The surface this antibody covered, on a stress-response A/B barrel domain-containing protein from Actinomycetota, combined a helical face rich in charged and polar side chains with a hydrophobic patch on the neighbouring strands.

Target sequence: MIRNVVLAKLKTGYDVAEVEQIQQGLRNLDCPGTRRYTVGSDAGLREGNWDFVIVADFEDTAAYQGYDEDTEHNRLRSRLAPFIDQVARAQFELPDS

Starting Fv: VH: EVQLVQSGAEVKKPGSSVKVSCKASGYTFTKYPMHWVRQAPGQGLEWIGEIIPKFGVTKYNQKFKDRATLTVDKSTSTAYMELSSLRSEDTAVYYCARLLSGYFYRVFDVWGQGTLVTVSS VL: DIQMTQSPSSVSASVGDRVTITCKASQSVEIFLAWYQQKPGKSPKLLIYKFGGRASGVPSRFSDSGSGTDFTLTISSLQPEDFATYFCQQFFKTPFTFGGGTKVEIK

In silico complex, binder last:
């Protein structure tokens, strides 16, 4: 199982309502092999945190690749692009148990 | 300095195979996908496939799936592309290219010098 | 597969001219398009892509525009070193596909 983690830092003055709509679009994706998909804004528990997070679990590498190439996902990525200052990302393997 | 240095030109007969090497230096070989692209004389570029060196995971253009094999040797930081059942239309310059990716882009930022493969009867 | 169609296939121009190259995708590739320059006997060189900006050392006279299916590379004032073949590439999904190229020649 593959866990995908994305952290985003948003530009000052970004469109809050548009980013929230994009997050909801991400939650509504229906990519095959997605086991769990969570996206949310930072909870404000410490200063200096980045602004929002995606944590998603995929059955295997092929499921992640299908998600990464998904047409609706990439439309949402395009809509998000103007509001992004920085992005950090990693994918790592989870044990299946 | 990041470099990709490919093996020399080859002349092959139809039905044979060719294996092109691509030696990487100046960066951590396992951190970047390696891609292979060819260019027939006077033609545009055609994507063959990719390999993720850390895991050996490959993806191929369906056109080449049955004839192309991408491999790596992590100990020498070298990628290989093998193309079998060669035909005259496989005559091309073969490039390795490093993928530079961010969240919003996947682009080929470093290319090898190219390897001319000539297939003639 | 996503077909990329470039036009013109060649253009004859003089130093100082403004050159415009068009790339059309057979379906939307959103913002996911890059431009490359290739000189005779050399490998391609990355020029411009959205949200990664301009490759190191690429002059400001190179600019791009467009999204979806229609994209343009513009050279605002052609220089002697700009005579080359230019390719677009979509990276929306695999197989990655390239335009057929536009050769910019000296008139």
């Amino acid at each position: 199982m593959i866990r995908n983690v994305v952290l985003a830092k948003l530009k000052t003055g970004y469109d809050v309502a548009e980013v929230e709509q994009i997050q909801q679009g991400l939650r509504n994706l229906d990519c095959p092999g997605t086991r769990r998909y969570t996206v949310g804004s930072d909870a404000g528990l410490r200063e200096g945190n980045w602004d929002f997070v995606i944590v998603a679990d995929f059955e295997d590498t092929a499921a992640y690749q299908g998600y990464d190439e998904d047409t609706e996902h990439n439309r949402l990525r395009s809509r998000l692009a103007p509001f992004i200052d920085q992005v950090a990302r990693a994918q790592f393997e989870l044990p299946d148990s | 300095e990041v470099q990709l240095v490919q093996s020399g030109a080859e002349v092959k007969k139809p039905g044979s195979s060719v294996k092109v090497s691509c030696k990487a230096s100046g960066y951590t070989f396992t951190k970047y996908p390696m891609h292979w692209v060819r260019q027939a004389p006077g033609q545009g570029l055609e994507w063959i496939g990719e390999i993720i060196p850390k895991f050996g995971v490959t993806k191929y253009n369906q056109k080449f799936k049955d004839r192309a094999t991408l491999t790596v040797d992590k100990s020498t930081s070298t990628a290989y592309m093998e193309l079998s059942s060669l035909r005259s239309e496989d005559t091309a310059v073969y490039y390795c290219a490093r993928l530079l990716s961010g969240y919003f882009y996947r682009v080929f930022d470093v290319w090898g010098q190219g390897t001319l493969v000539t297939v003639s009867s | 597969d996503i077909q990329m169609t470039q036009s013109p296939s060649s253009v004859s121009a003089s130093v100082g001219d403004r050159v415009t190259i068009t790339c059309k995708a057979s379906q939307s590739v959103e913002i996911f398009l890059a431009w490359y320059q290739q000189k005779p006997g050399k490998s391609p060189k990355l020029l411009i892509y959205k949200f990664g900006g301009r490759a190191s050392g690429v002059p400001s006279r190179f600019s791009d525009s467009g999204s979806g299916t229609d994209f343009t590379l513009t050279i605002s004032s052609l220089q002697p070193e700009d005579f080359a073949t230019y390719f677009c590439q979509q990276f929306f999904k695999t197989p990655f596909t390239f335009g057929g190229g536009t050769k910019v020649e000296i008139k």

All structures and outcomes here came from computation; none was measured in an experiment. Numbering is sequential along each chain. Binder residues are marked heavy or light, and the rest belong to the target.

At the outset, heavy Y103 lay against V6, R77 and V87, and heavy F104 against R77, A81 and I84. Light F32 and light F92 met the helical face around N74. Salt bridges joined heavy K59 to E69, heavy R106 to D68 and light E30 to R75. Each step was made from, and compared with, the baseline: the best design up to that point.

## Step 1: Both third loops and CDR-H1

Heavy Y32→H, heavy S101→G and light T94→S left predicted binding about the same and were not kept. Glycine gave up the side-chain hydrogen bond to R89 but retained the backbone one, while the new serine still bonded to E69. Heavy position 32 had no stable contact either way.

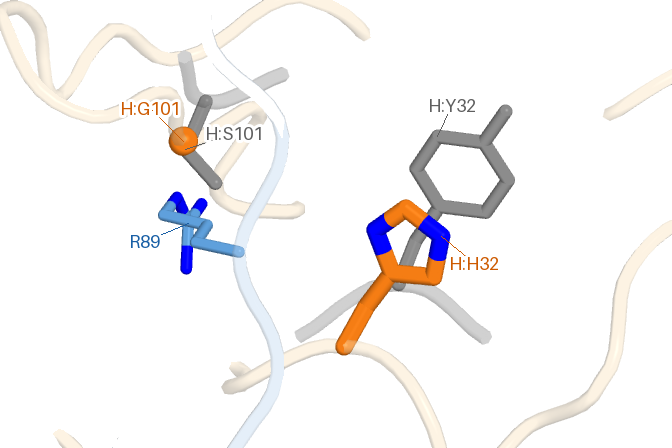
Heavy S101→G and heavy Y32→H with target R89; old side chains are gray, new ones orange and target residues blue. Dashes in these pictures mark polar contacts in a single prediction; the discussion ignores those that don't recur across predictions.

## Step 2: Acids and a leucine

With heavy S101→L, heavy R106→E and light T94→D, the antibody was predicted to bind far worse. It could not be placed reliably. The new carboxylates replaced partners of D68 and E69, making repulsion plausible, and leucine could not supply serine's side-chain bond to R89.

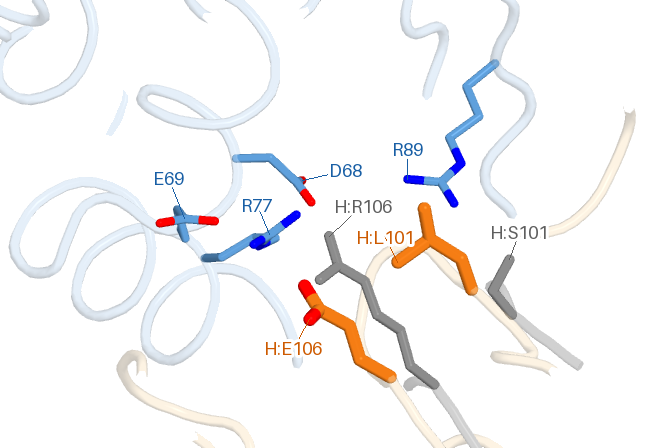
Heavy R106→E and heavy S101→L with target D68, E69, R77 and R89.

## Step 3: A larger ring, a shorter acid

Heavy Y103→W with light E30→D was predicted to bind worse. Tryptophan extended tyrosine's contacts to I54 and L80, whereas aspartate, a methylene shorter than glutamate, held S78 but lost the salt bridge to R75. The added packing apparently did not compensate.

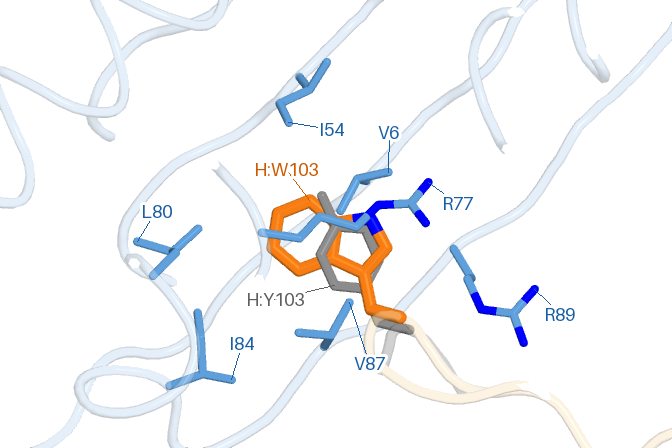
Heavy Y103→W among target V6, I54, R77, L80 and V87.

## Step 4: Polar groups in CDR-H2

Heavy F55→Y and heavy V57→N gave a design predicted to bind better, which became the baseline. Neither original residue had held a stable contact. Tyrosine now rested against T61 and E93 and hydrogen-bonded to E93, while asparagine bonded to Q65. These polar groups probably suited this polar edge of the site, although their contributions were not separated. Elsewhere, light F92 gained contact with R75 and light T94 lost its bond to E69.

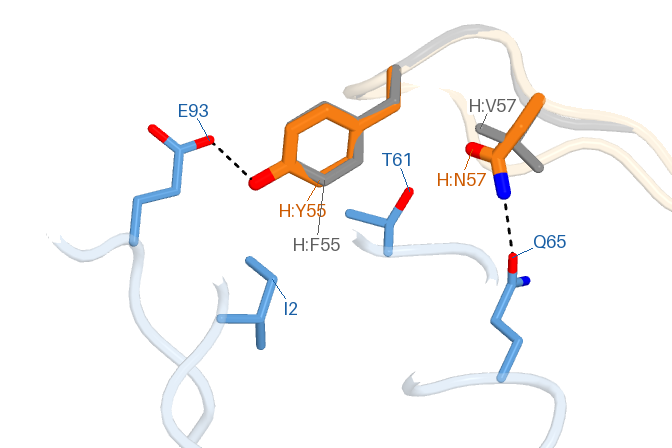
Heavy F55→Y and heavy V57→N with target I2, T61, Q65 and E93, the old binder overlaid on the new pose.

## Step 5: Two heavy-chain tyrosines

Far worse binding was predicted for heavy Y55→F with heavy Y103→R. No dependable pose emerged. Phenylalanine lacked a hydroxyl to offer E93, and arginine may have been ill suited to a site lined by V6, V87 and the positive R77.

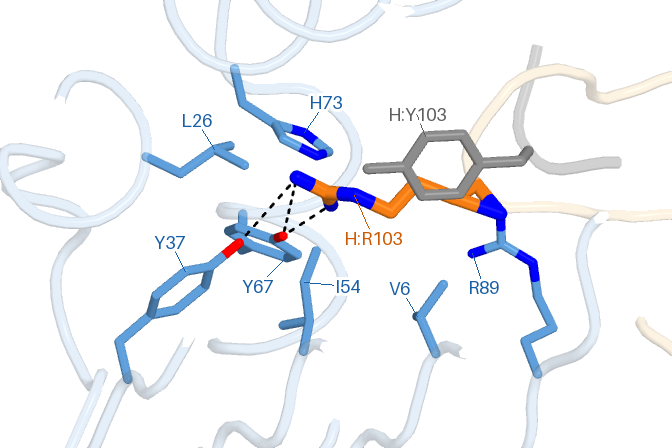
Heavy Y103→R with target V6, I54, Y67, H73 and R89.

## Step 6: Heavy positions 57 and 106

The variant carrying heavy N57→T and heavy R106→G was predicted to bind far worse. In the baseline, the asparagine bonded to Q65 and the arginine formed a salt bridge, now with E69. Removing that charge was a plausible cause, but the variant's pose was too uncertain to confirm it.

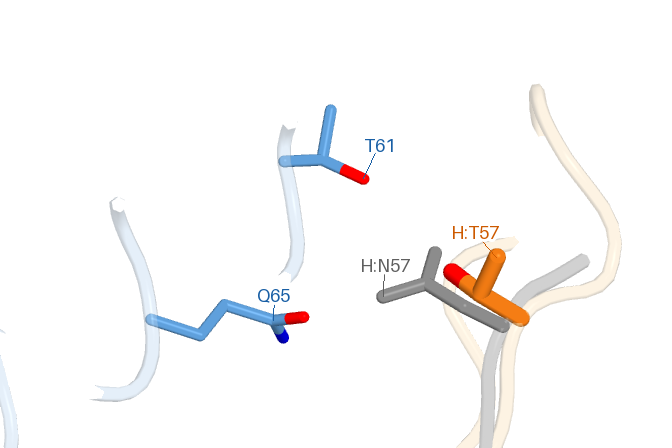
Heavy N57→T with target T61 and Q65, the variant overlaid on the earlier pose.

## Step 7: Three smaller residues

Heavy F108→L, light F51→G and light K93→G produced an antibody predicted to bind better, and all were carried forward. The first two positions had no stable target contact before or after, and the third went from packing against T71 to grazing it. The contacts did not explain the gain.

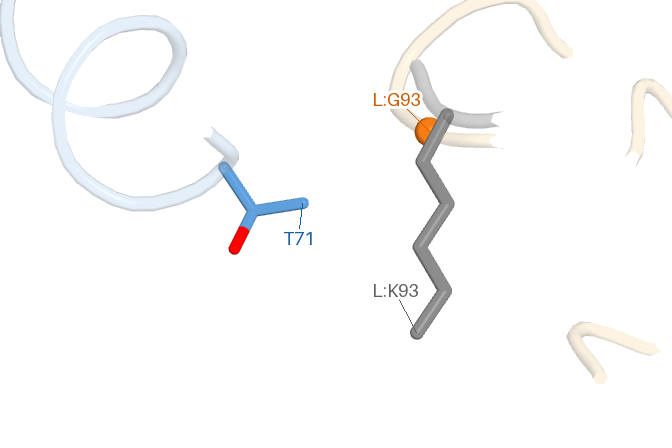
Light K93→G beside target T71.

## Step 8: Leucine and aspartate

Pairing heavy Y55→L with light E30→D made predicted binding far worse. Leucine only brushed T61 and E93, without tyrosine's hydrogen bond. Aspartate kept S78 but no longer lay against R75. Both side chains seemed too short for their former partners.

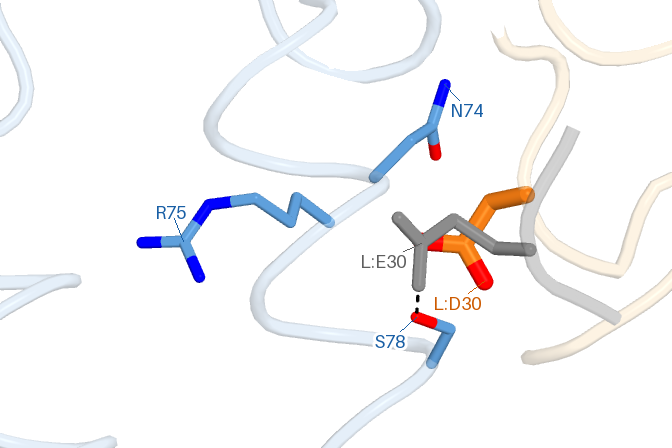
Light E30→D with target N74, R75 and S78.

## Step 9: Replacing charged residues

After heavy E50→T, heavy K54→H and light E30→H, the design was predicted to bind worse. Threonine removed a negative charge close to E69, and heavy position 54 stayed marginal. The light-chain histidine kept its packing but lacked the hydrogen bond to S78. That loss, with packing lost elsewhere at Q65, E69 and R75, may have outweighed any relief of repulsion.

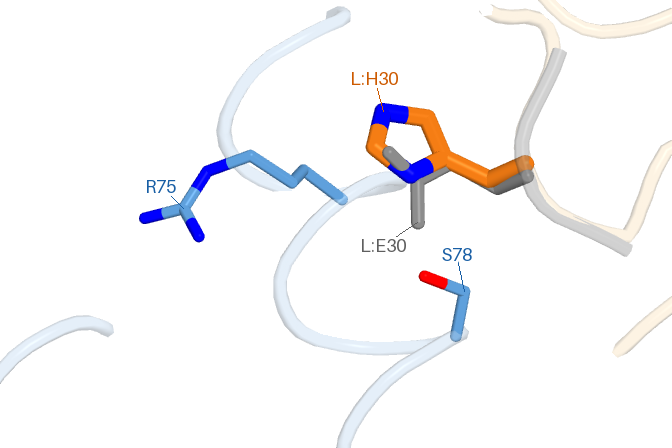
Light E30→H with target R75 and S78.

## Step 10: Tryptophan and methionine

Worse binding was predicted for heavy Y103→W with light F92→M. Tryptophan added L80 and R89 to its neighbours, and methionine preserved phenylalanine's contacts with T71, N74 and R75. Nothing in these contacts accounted for the decline; touching more of the target did not ensure a better prediction.

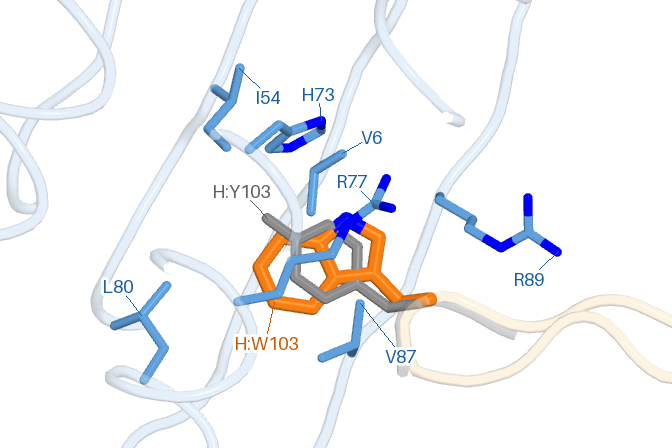
Heavy Y103→W among target V6, R77, L80, V87 and R89.

## Step 11: Arginine, glycine and tyrosine

Together, heavy Y55→R, heavy S101→G and light F92→Y were predicted to make binding far worse. Arginine formed a salt bridge with E93 but left T61, while glycine bonded to R89 through the backbone. The new tyrosine merely skimmed T71 and N74, suggesting that its hydroxyl was hard to accommodate where phenylalanine had fitted.

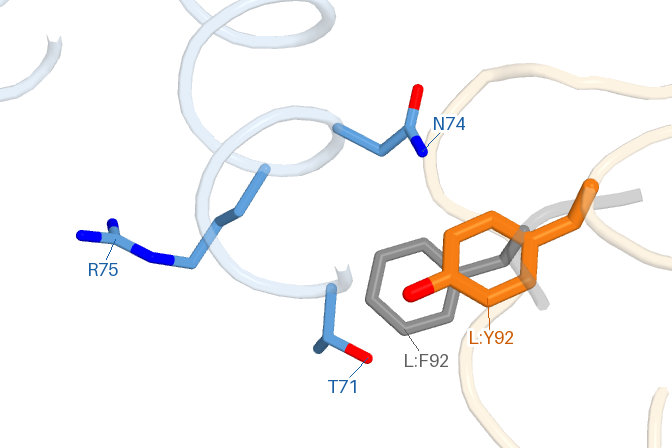
Light F92→Y with target T71, N74 and R75.

## Step 12: Three aromatic positions

Heavy Y55→H, heavy F104→V and light F32→H yielded a variant predicted to bind far worse. It had no trustworthy pose. The original rings had covered, respectively, T61, the patch around A81 and I84, and N74 with S78. Smaller or more polar replacements probably covered these less well.

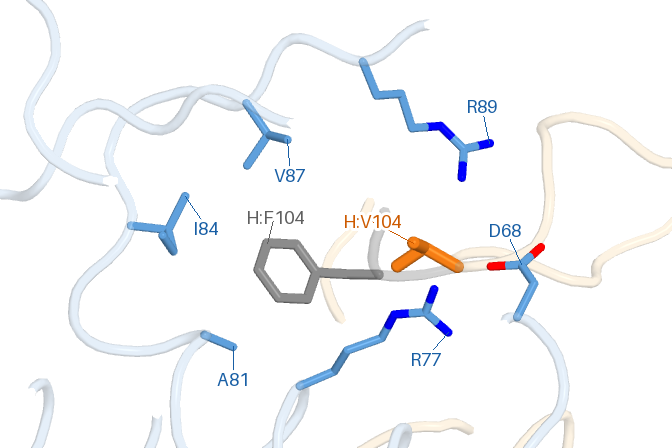
Heavy F104→V with target R77, A81 and I84, the variant overlaid on the earlier pose.

## Step 13: Neighbours in CDR-L3

The antibody with light F91→Y and light F92→I was predicted to bind worse. Light position 91 lost only a faint contact with N74. Isoleucine retained T71 and the backbone hydrogen bond to N74 but stopped packing against N74 and R75, perhaps because a branched chain could not span the same surface as a ring.

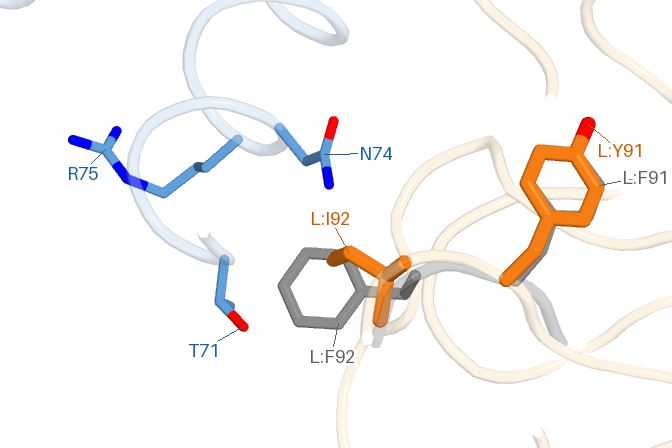
Light F92→I and light F91→Y with target T71, N74 and R75.

## Step 14: Light-chain charges

Light E30→K and light G93→D led to far worse predicted binding. Lysine still lay along R75 and S78 but lost the hydrogen bond to S78, and its positive charge was probably unwelcome beside R75. Aspartate settled against T71, with an effect that could not be separated.

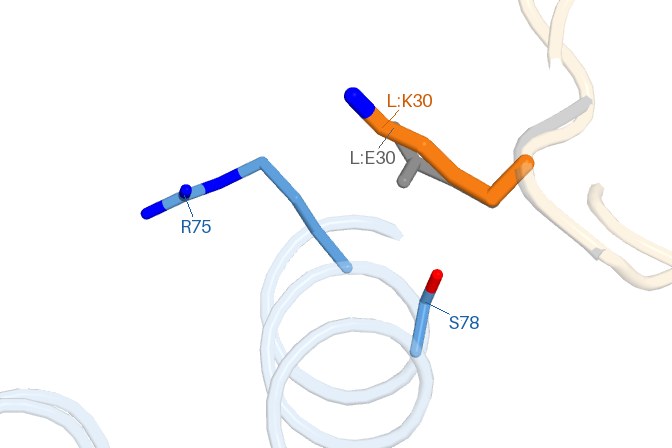
Light E30→K with target R75 and S78.

## Step 15: Polar residues for rings

Heavy Y103→D combined with light F92→Q was predicted to bind far worse. Aspartate gained a salt bridge to R89 but stopped packing against V6 and R77. Glutamine kept only the backbone bond to N74. The ion pair appeared a poor exchange for the aromatic packing.

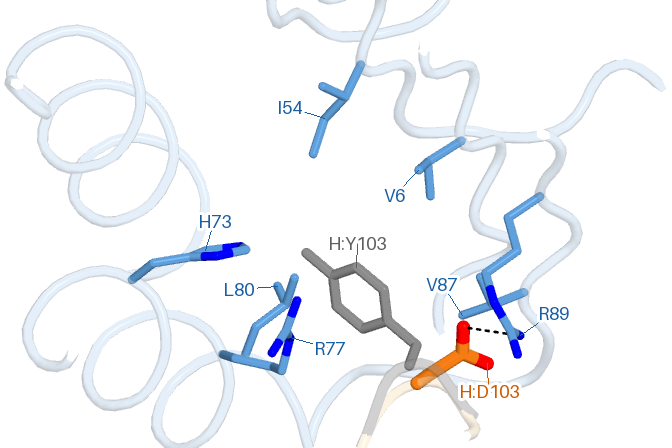
Heavy Y103→D among target V6, R77, V87 and R89.

## Step 16: CDR-H3 and CDR-L3

For heavy Y103→R, light F91→W and light T94→S, the prediction was far worse binding. Arginine hydrogen-bonded to H73 but left V6 and brought its charge close to R77, a likely penalty. Both light-chain positions touched the target faintly at most, before and after.

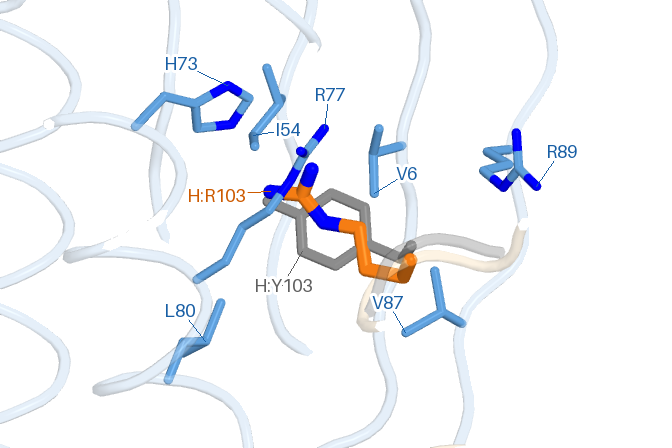
Heavy Y103→R among target V6, H73, R77 and V87.

## Step 17: Tryptophan and aspartate

On this baseline, heavy Y103→W with light E30→D was predicted to bind far worse. As in step 3, tryptophan reached L80 and aspartate lost R75; here heavy S101 also lost its bond to R89. The larger ring again seemed to offer no compensation, and may itself have carried a cost.

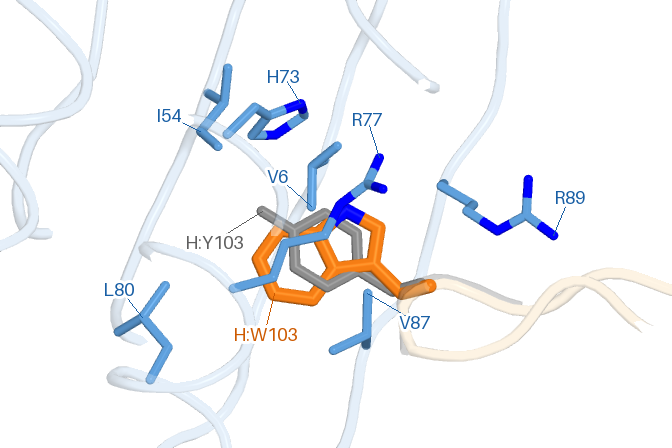
Heavy Y103→W with target V6, R77, L80, V87 and R89.

## Step 18: Glutamine and serine

With heavy P33→Q and light T94→S, the antibody was predicted to bind better, and both substitutions were kept. Heavy position 33 made no stable contact in either form, and serine dropped threonine's faint contact with E69. Direct contacts left the improvement unexplained.

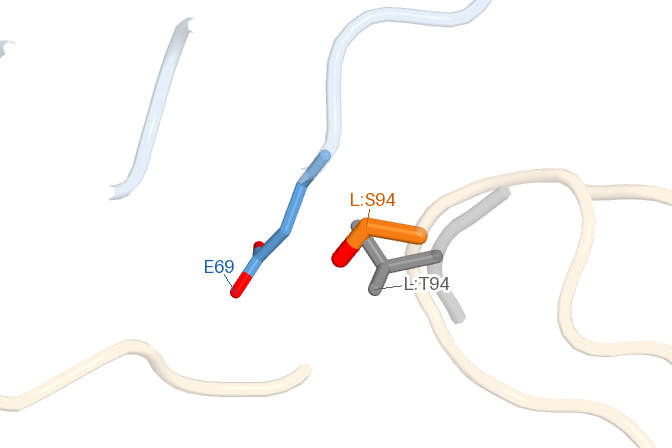
Light T94→S with target E69.

## The resulting antibody

The design from step 18 was the best overall, predicted to bind far better than the start and with a confidently modelled interface. Its heavy chain carried P33→Q, F55→Y, V57→N and F108→L, and its light chain F51→G, K93→G and T94→S.

Final Fv: VH: EVQLVQSGAEVKKPGSSVKVSCKASGYTFTKYQMHWVRQAPGQGLEWIGEIIPKYGNTKYNQKFKDRATLTVDKSTSTAYMELSSLRSEDTAVYYCARLLSGYFYRVLDVWGQGTLVTVSS VL: DIQMTQSPSSVSASVGDRVTITCKASQSVEIFLAWYQQKPGKSPKLLIYKGGGRASGVPSRFSDSGSGTDFTLTISSLQPEDFATYFCQQFFGSPFTFGGGTKVEIK

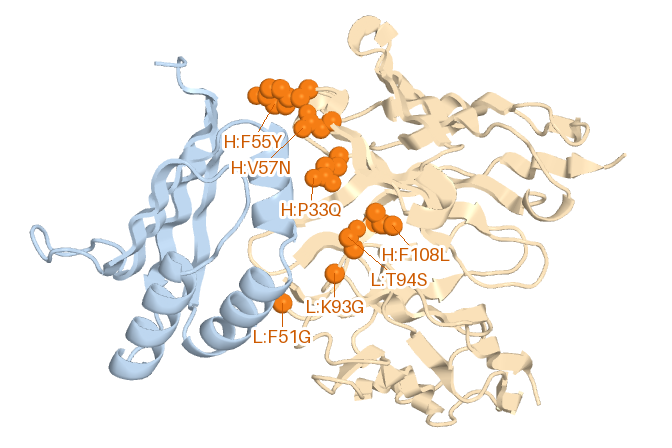
The final complex, with the target pale blue, the binder pale orange and side chains that differ from the start as orange spheres.

Because substitutions always came in groups, preferences at single positions remained inferences. The predictions favored an aromatic core: tyrosine at heavy 103 against V6, R77 and V87, with phenylalanines at heavy 104 by A81 and I84, at light 32 by N74 and S78, and at light 92 across T71, N74 and R75.

Around that core they favored polar groups with the proper reach and charge: tyrosine at heavy 55 for T61 and E93, asparagine at heavy 57 for T61 or Q65, glutamate at light 30 along R75 and S78, and positive residues at heavy 59 and heavy 106 facing E69. Small residues were acceptable at light positions 51, 93 and 94.

The changes to avoid, as modelled, were a charge or larger ring at heavy 103, replacement of the favored ring at heavy 55 or light 92, a shorter or nonacidic residue at light 30, and loss of the arginine at heavy 106.